The starting design is a nanobody set against a surface of strands and loops on RPABC3, a subunit shared by RNA polymerases I, II and III, here from asterids.

Target sequence: MAQLYFDDVIKVHEIDDKKYDKVSRIKAQSEELDMSLVLDVNTEIYPICVKDRFRMVLSKSLYPDGSAVTELNPQDQKKSLADKFEYVMHGLLYKMSEDTSGRDPSAEVYISFGGLQMMLKGNPTKIGKYNVDEKLFLLMRRL

Starting nanobody: QVQLQESGGGLVQPGGSLRLSCAASGTTFGSRSSGWYRQAPGKERELVASIFGEDDTDYAESVEGRFTISRDNVKNTLYLQMNSLKPEDTAMYYCRDELSGSWGQGTQVTVSS

Modelled complex:
Amino acid sequence: MAQLYFDDVIKVHEIDDKKYDKVSRIKAQSEELDMSLVLDVNTEIYPICVKDRFRMVLSKSLYPDGSAVTELNPQDQKKSLADKFEYVMHGLLYKMSEDTSGRDPSAEVYISFGGLQMMLKGNPTKIGKYNVDEKLFLLMRRL
Amino acid sequence: QVQLQESGGGLVQPGGSLRLSCAASGTTFGSRSSGWYRQAPGKERELVASIFGEDDTDYAESVEGRFTISRDNVKNTLYLQMNSLKPEDTAMYYCRDELSGSWGQGTQVTVSS
Repeated sequence: MAQLYFDDVIKVHEIDDKKYDKVSRIKAQSEELDMSLVLDVNTEIYPICVKDRFRMVLSKSLYPDGSAVTELNPQDQKKSLADKFEYVMHGLLYKMSEDTSGRDPSAEVYISFGGLQMMLKGNPTKIGKYNVDEKLFLLMRRL
Repeated sequence: QVQLQESGGGLVQPGGSLRLSCAASGTTFGSRSSGWYRQAPGKERELVASIFGEDDTDYAESVEGRFTISRDNVKNTLYLQMNSLKPEDTAMYYCRDELSGSWGQGTQVTVSS
């Protein structure tokens, strides 16, 4: 499995579904990494409720060993990371920023999944692996 | 800072059993993904087993039914129980913390008569 950017359980504590048709904006907290997130989800196909818990993963590759499909075996069925998840989006990390104005410094990462937005916020020391212009998969599975 | 130490390897006869351990320091395994990999001479390192949470496990087809991955978060230790060992299981075995990408130094498993 390639190095993951995020791998934790998130718990939803707020949902805003009034502004967008078929899309909800959720606010959630990670259980072990002490990170918060705001995420747009297509809730027509993937319904979400407050207090729902998900395994959430951010990864550059869908293959556990980090490999890409090669021409030598384009039809080989390597086990895809997506096979263990219910909801998958592919997006672009387009912005990073730091907020040092409060009592606790924080860093923010912004990813767009074809217009569906994600902001991930946490301690700057835990955000160091993220880079602008990286393409990442978001994977979620209900627990 | 993150250190992983594998142990429990050795020489065993076909059909025998071994239990590998991986102790972590500088981090905790927690509930996130951890895995066991192996590398035979002249081959690429391959995933053997992975675990997320308490019981979300996945296994390579070649070891399914014979190997069991588990984790003890009190001891901060990852385990691989290997039963019904075959000569083809001979390899250096490594544990990995998938989020940090850290590897241990490995423990040798040799299955021969």

Structures and effects on binding are both computed, with a model judging each interface, and neither is measured. Residues are numbered sequentially along each chain, not by an antibody scheme.

In the binder's CDR1, Ser31 hydrogen-bonds to target Glu32, Arg32 rests against target Asp7, and Ser33 bonds to target Asp7 and Arg55. In CDR2, Phe52 lies over that same pair, while Asp56 forms salt bridges with target Lys84 and Arg141, and Asp58 with target Lys79. In CDR3, Glu98 meets target Leu4, and Leu99 nestles against target Phe6 and Leu33.

Trial 1 changes binder Ser31 to Leu and Thr57 to Leu, and is predicted to weaken binding. Leucine cannot replace the serine's side-chain hydrogen bond to target Glu32, whereas Thr57 only grazes target Lys84. The variant has no reliable pose, and the two effects cannot be separated.

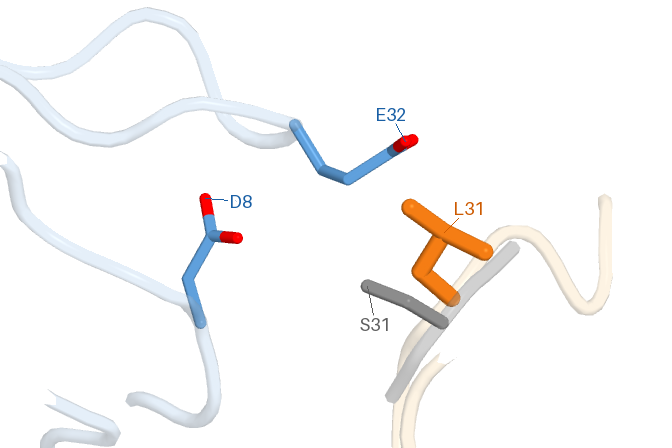
Ser31 to Leu near target Asp8 and Glu32, with the old side chain in gray, the new one in orange and target residues in blue. These views use one predicted model apiece and draw its polar contacts as dashes; the description keeps to bonds found in a majority of the models.

Trial 2, Arg96 to Gln, scores below the incumbent, which is still the starting design. The arginine only brushes target Met1 and Ala2, and the variant cannot be placed with confidence, so the contacts do not explain the loss.

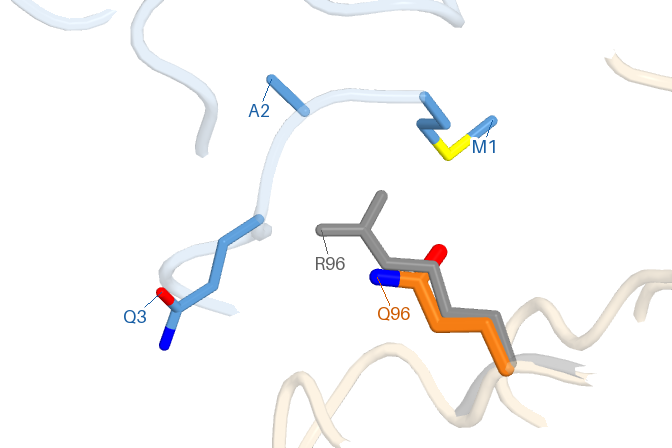
Arg96 to Gln, laid onto the earlier pose beside target Met1, Ala2 and Gln3.

With Phe52 to Asp in trial 3, the modelled interface deteriorates sharply. No dependable pose emerges, but the substitution removes a ring that covers target Asp7 and Arg55, and probably brings a repelling negative charge close to Asp7.

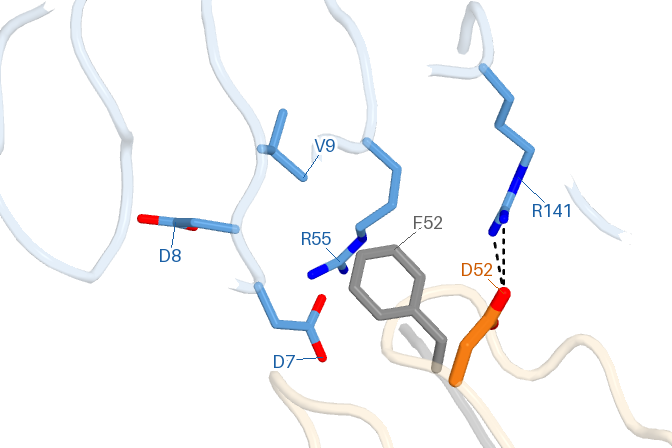
Phe52 to Asp, with target Asp7, Asp8, Arg55 and Arg141.

Trial 4 takes Thr57 to Ile and scores below the incumbent. The threonine's marginal contact with target Lys84 offers little explanation, and the new pose is uncertain.

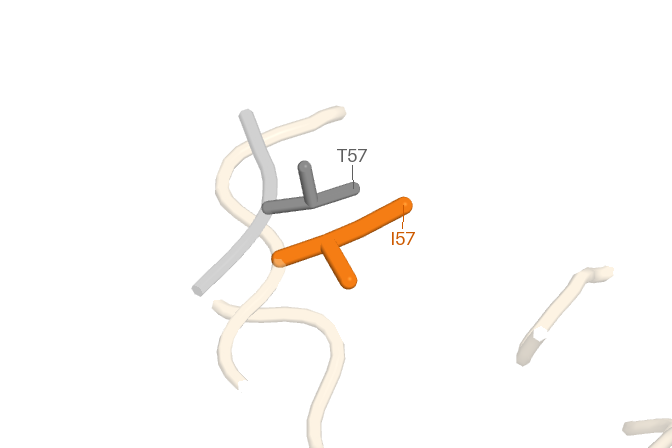
Thr57 to Ile, with no target residue near enough to be drawn.

In trial 5, Phe52 to Met is predicted to strengthen binding. The side chain trades target Asp7 and Arg55 for target Phe85, and binder Ser31 gains backbone and side-chain hydrogen bonds to Arg55. A flexible nonpolar chain may reach a better-matched partner while leaving the arginine free to engage CDR1. Met52 is carried forward.

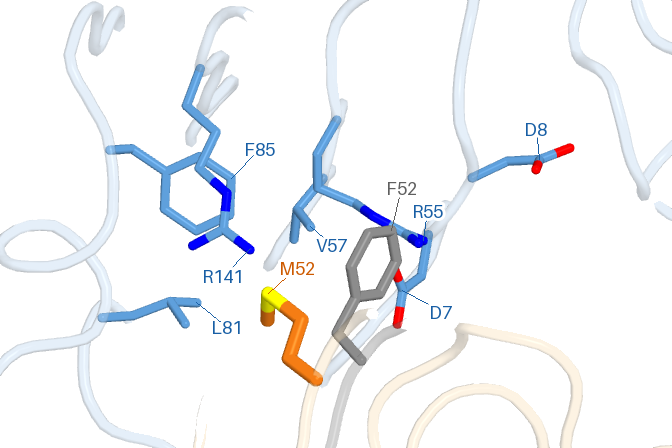
Phe52 to Met, with target Asp7, Arg55, Leu81 and Phe85.

Glu98 to Pro, in trial 6, scores far below the new incumbent. The glutamate lies against target Leu4, and the variant finds no convincing placement. Proline restricts the backbone, perhaps in a way this CDR3 sequence cannot accommodate.

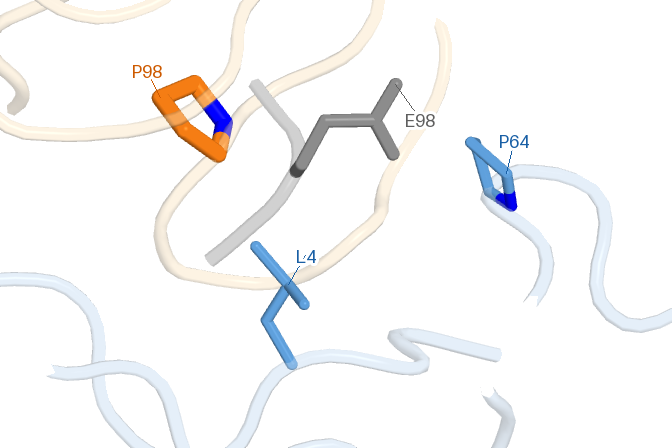
Glu98 to Pro, overlaid on the earlier pose near target Leu4 and Pro64.

Trial 7 pairs Gly53 to Trp with Asp58 to Tyr, and predicted binding weakens greatly. In the incumbent, Gly53 just reaches target Arg55 and Asp58 pairs with target Lys79 and Lys84. Crowding by the tryptophan or loss of the charge could be responsible, but there is no trustworthy pose to inspect.

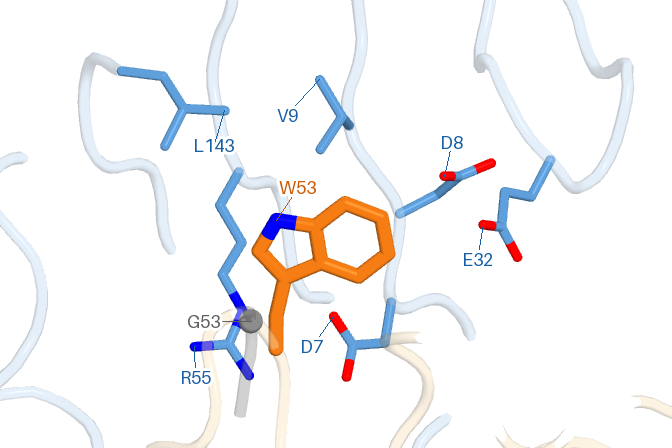
Gly53 to Trp, with target Asp7, Asp8, Val9, Glu32 and Arg55.

Trial 8 combines Arg96 to Gln with Glu98 to Pro, and the modelled interface improves. Gln96 keeps the hydrogen bond that the incumbent's arginine makes to the backbone of target Met1, and also packs against that residue. Pro98 touches target Met1 and Leu4 and forms a backbone-to-backbone hydrogen bond with Leu4. Elsewhere, binder Met52 picks up target Arg55, while Leu99 loses target Leu4 and Tyr5.

Each substitution scores lower alone, although Gln96 is tried alone only with Phe52 present. The proline thus seems to need the smaller, neutral glutamine nearby to settle against the target's N-terminus. Both join Met52 in the incumbent.

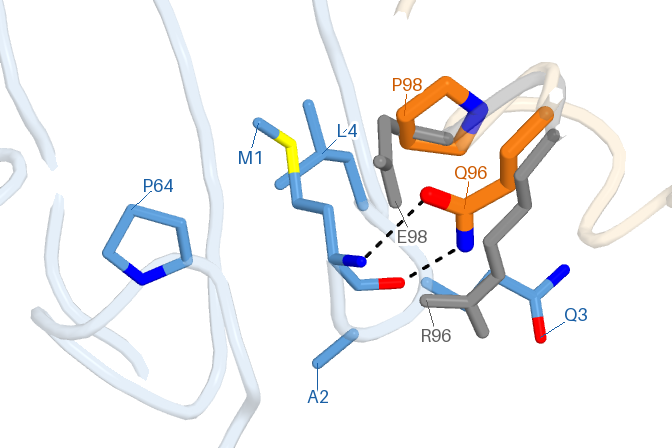
Arg96 to Gln and Glu98 to Pro, with target Met1 through Leu4 and Pro64.

In trial 9, Ser33 to Thr and Asp56 to Lys together are predicted to weaken binding severely. Ser33 bonds to target Asp7, and Asp56 bridges to target Lys84 and Arg141. Threonine retains a hydroxyl, whereas lysine would face like charges, so repulsion is the likelier cause, though the pose is unresolved.

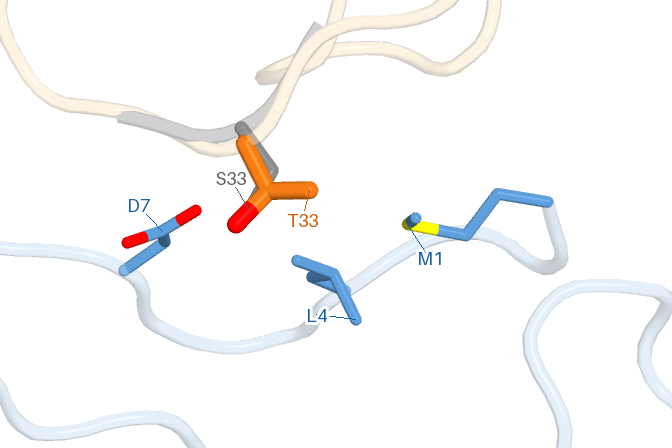
Ser33 to Thr, laid onto the earlier pose with target Met1, Leu4 and Asp7.

Trial 10, Ser31 to Tyr with Pro98 to Phe, scores far below the incumbent. Of the serine's bonds to target Glu32 and Arg55, Tyr31 keeps only the backbone bond to Arg55. Phe98 holds target Leu4 but not Met1. Binder Gln96 also stops packing against Met1, and binder Arg32 leaves target Asp7. Either ring may be too bulky for its site.

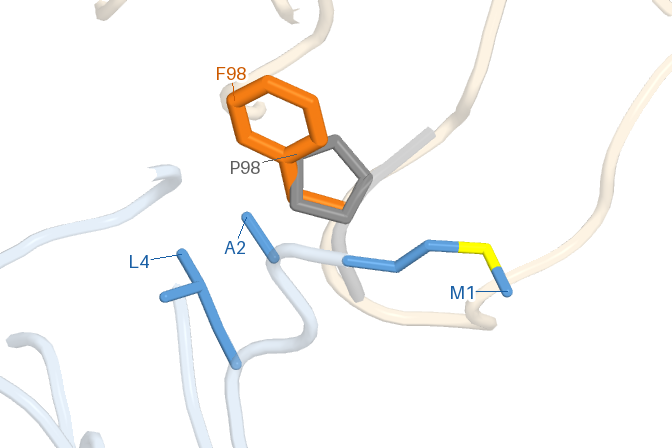
Pro98 to Phe, with target Met1, Ala2 and Leu4.

The modelled interface deteriorates markedly with Asp58 to Tyr in trial 11. A salt bridge to target Lys79 gives way to contact with target Pro64. Also lost are binder Asp56's bridge to target Lys84, Ser31's side-chain bond to target Glu32, and Arg32's contact with target Asp7. Aromatic packing appears a poor exchange for an acid near these lysines.

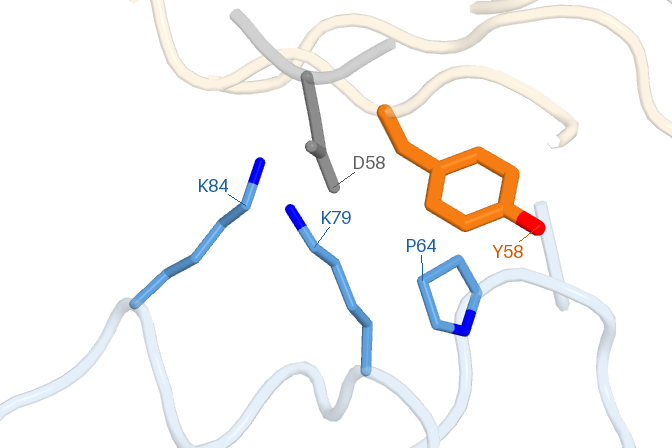
Asp58 to Tyr, with target Pro64, Lys79 and Lys84.

Trial 12 makes Ser33 to Thr alone and scores above the incumbent. Threonine preserves the backbone and side-chain hydrogen bonds to target Asp7 and adds contact with target Met1, plausibly through its extra methyl group. This points to Lys56 as the damaging substitution in trial 9. Thr33 is retained.

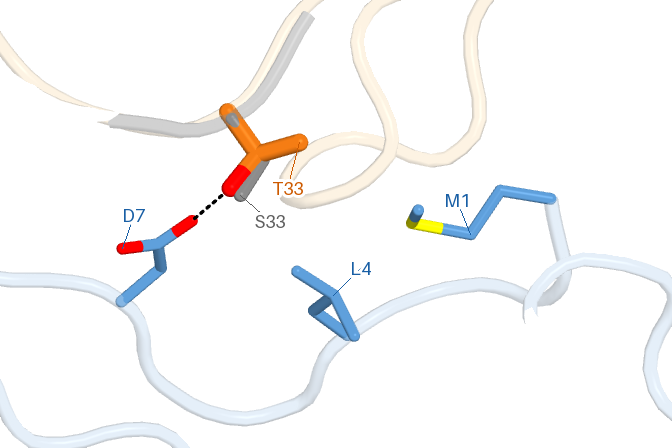
Ser33 to Thr, with target Met1, Leu4 and Asp7.

Thr33 to Tyr and Asp56 to Glu, in trial 13, are predicted to weaken binding. Glu56 keeps the bridges to target Lys84 and Arg141. Tyr33 touches target Met1 and Leu81 but lacks the side-chain bond to Asp7. Target Glu32 swaps its bonds with binder Ser31 for a salt bridge with binder Arg32. In the framework, Leu47 gains target Pro64 while Tyr37 loses its packing against Met1. The large ring may be shifting the binder, but neither substitution is isolated.

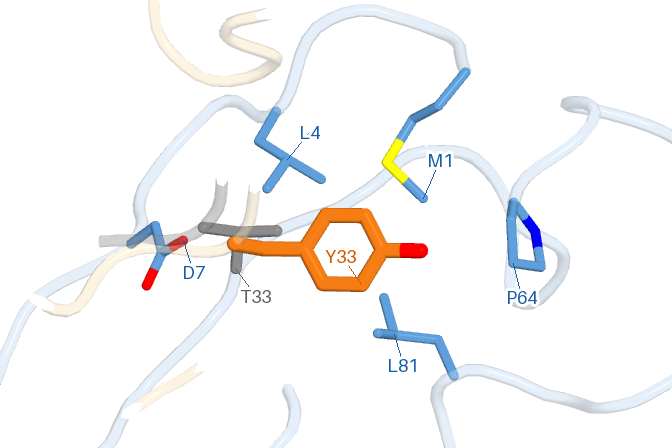
Thr33 to Tyr, with target Met1, Asp7, Pro64 and Leu81.

Trial 14 changes Phe29 to Ser and Thr33 to Ser, and the modelled interface deteriorates steeply. Ser33 still touches target Met1 and bonds to Asp7 through its side chain, but no longer through its backbone. Binder Ser31 loses target Glu32 and its side-chain bond to Arg55. Position 29 has no consistent target contact in either form, so any role for the phenylalanine is probably indirect, perhaps in shaping CDR1.

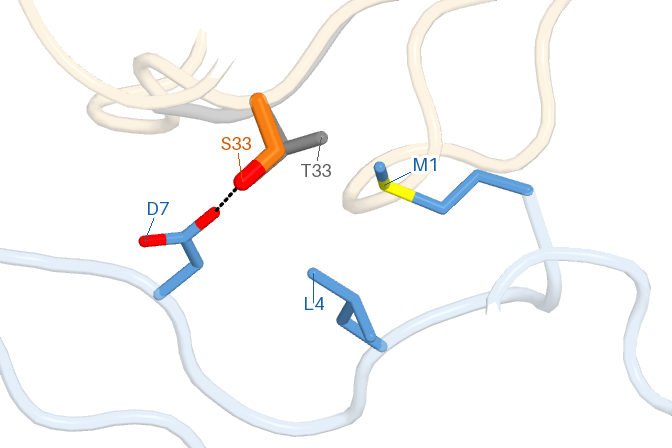
Thr33 to Ser, with target Met1, Leu4 and Asp7.

In trial 15, Arg32 to Lys with Thr33 to Pro scores far below the incumbent. Both original residues engage target Asp7, and the variant has no reliable pose. Proline lacks both a hydroxyl and a backbone NH, which could undo the hydrogen bonding there, although the lysine may contribute too.

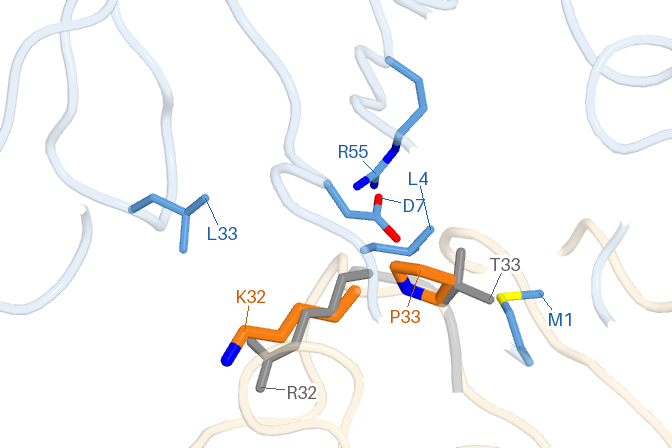
Arg32 to Lys and Thr33 to Pro, overlaid on the earlier pose with target Met1, Asp7, Leu33 and Arg55.

The best design overall comes from trial 12 and carries Ser33 to Thr, Phe52 to Met, Arg96 to Gln and Glu98 to Pro. It scores far above the start, and its interface is predicted with confidence.

Final nanobody: QVQLQESGGGLVQPGGSLRLSCAASGTTFGSRTSGWYRQAPGKERELVASIMGEDDTDYAESVEGRFTISRDNVKNTLYLQMNSLKPEDTAMYYCQDPLSGSWGQGTQVTVSS

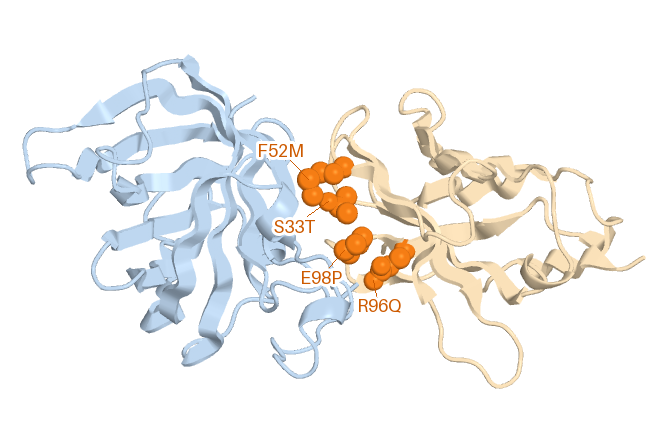
The final complex, with the target in pale blue, the binder in pale orange and the side chains that differ from the start as orange spheres.

The predictions favor small hydroxyl side chains in CDR1: Ser31 for target Glu32 and Arg55, and Thr33 for target Asp7 and Met1, with binder Arg32 also resting on Asp7. In CDR2 they favor flexible, nonpolar Met52 against target Phe85, and acids at 56 and 58 facing the target's basic patch of Lys79, Lys84 and Arg141. Gln96 and Pro98 are favored as a pair, holding the target's N-terminus together with framework Tyr37, while Leu99 supplies nonpolar contact with target Phe6 and Leu33.

The modelled results argue against aspartate at binder position 52, lysine at 56, isoleucine at 57, tyrosine at 58, and Pro98 alongside Arg96. Bulky residues at 31, 33 and 53, proline at 33, and replacing Phe29 also look unfavorable, though that evidence comes only from combined substitutions.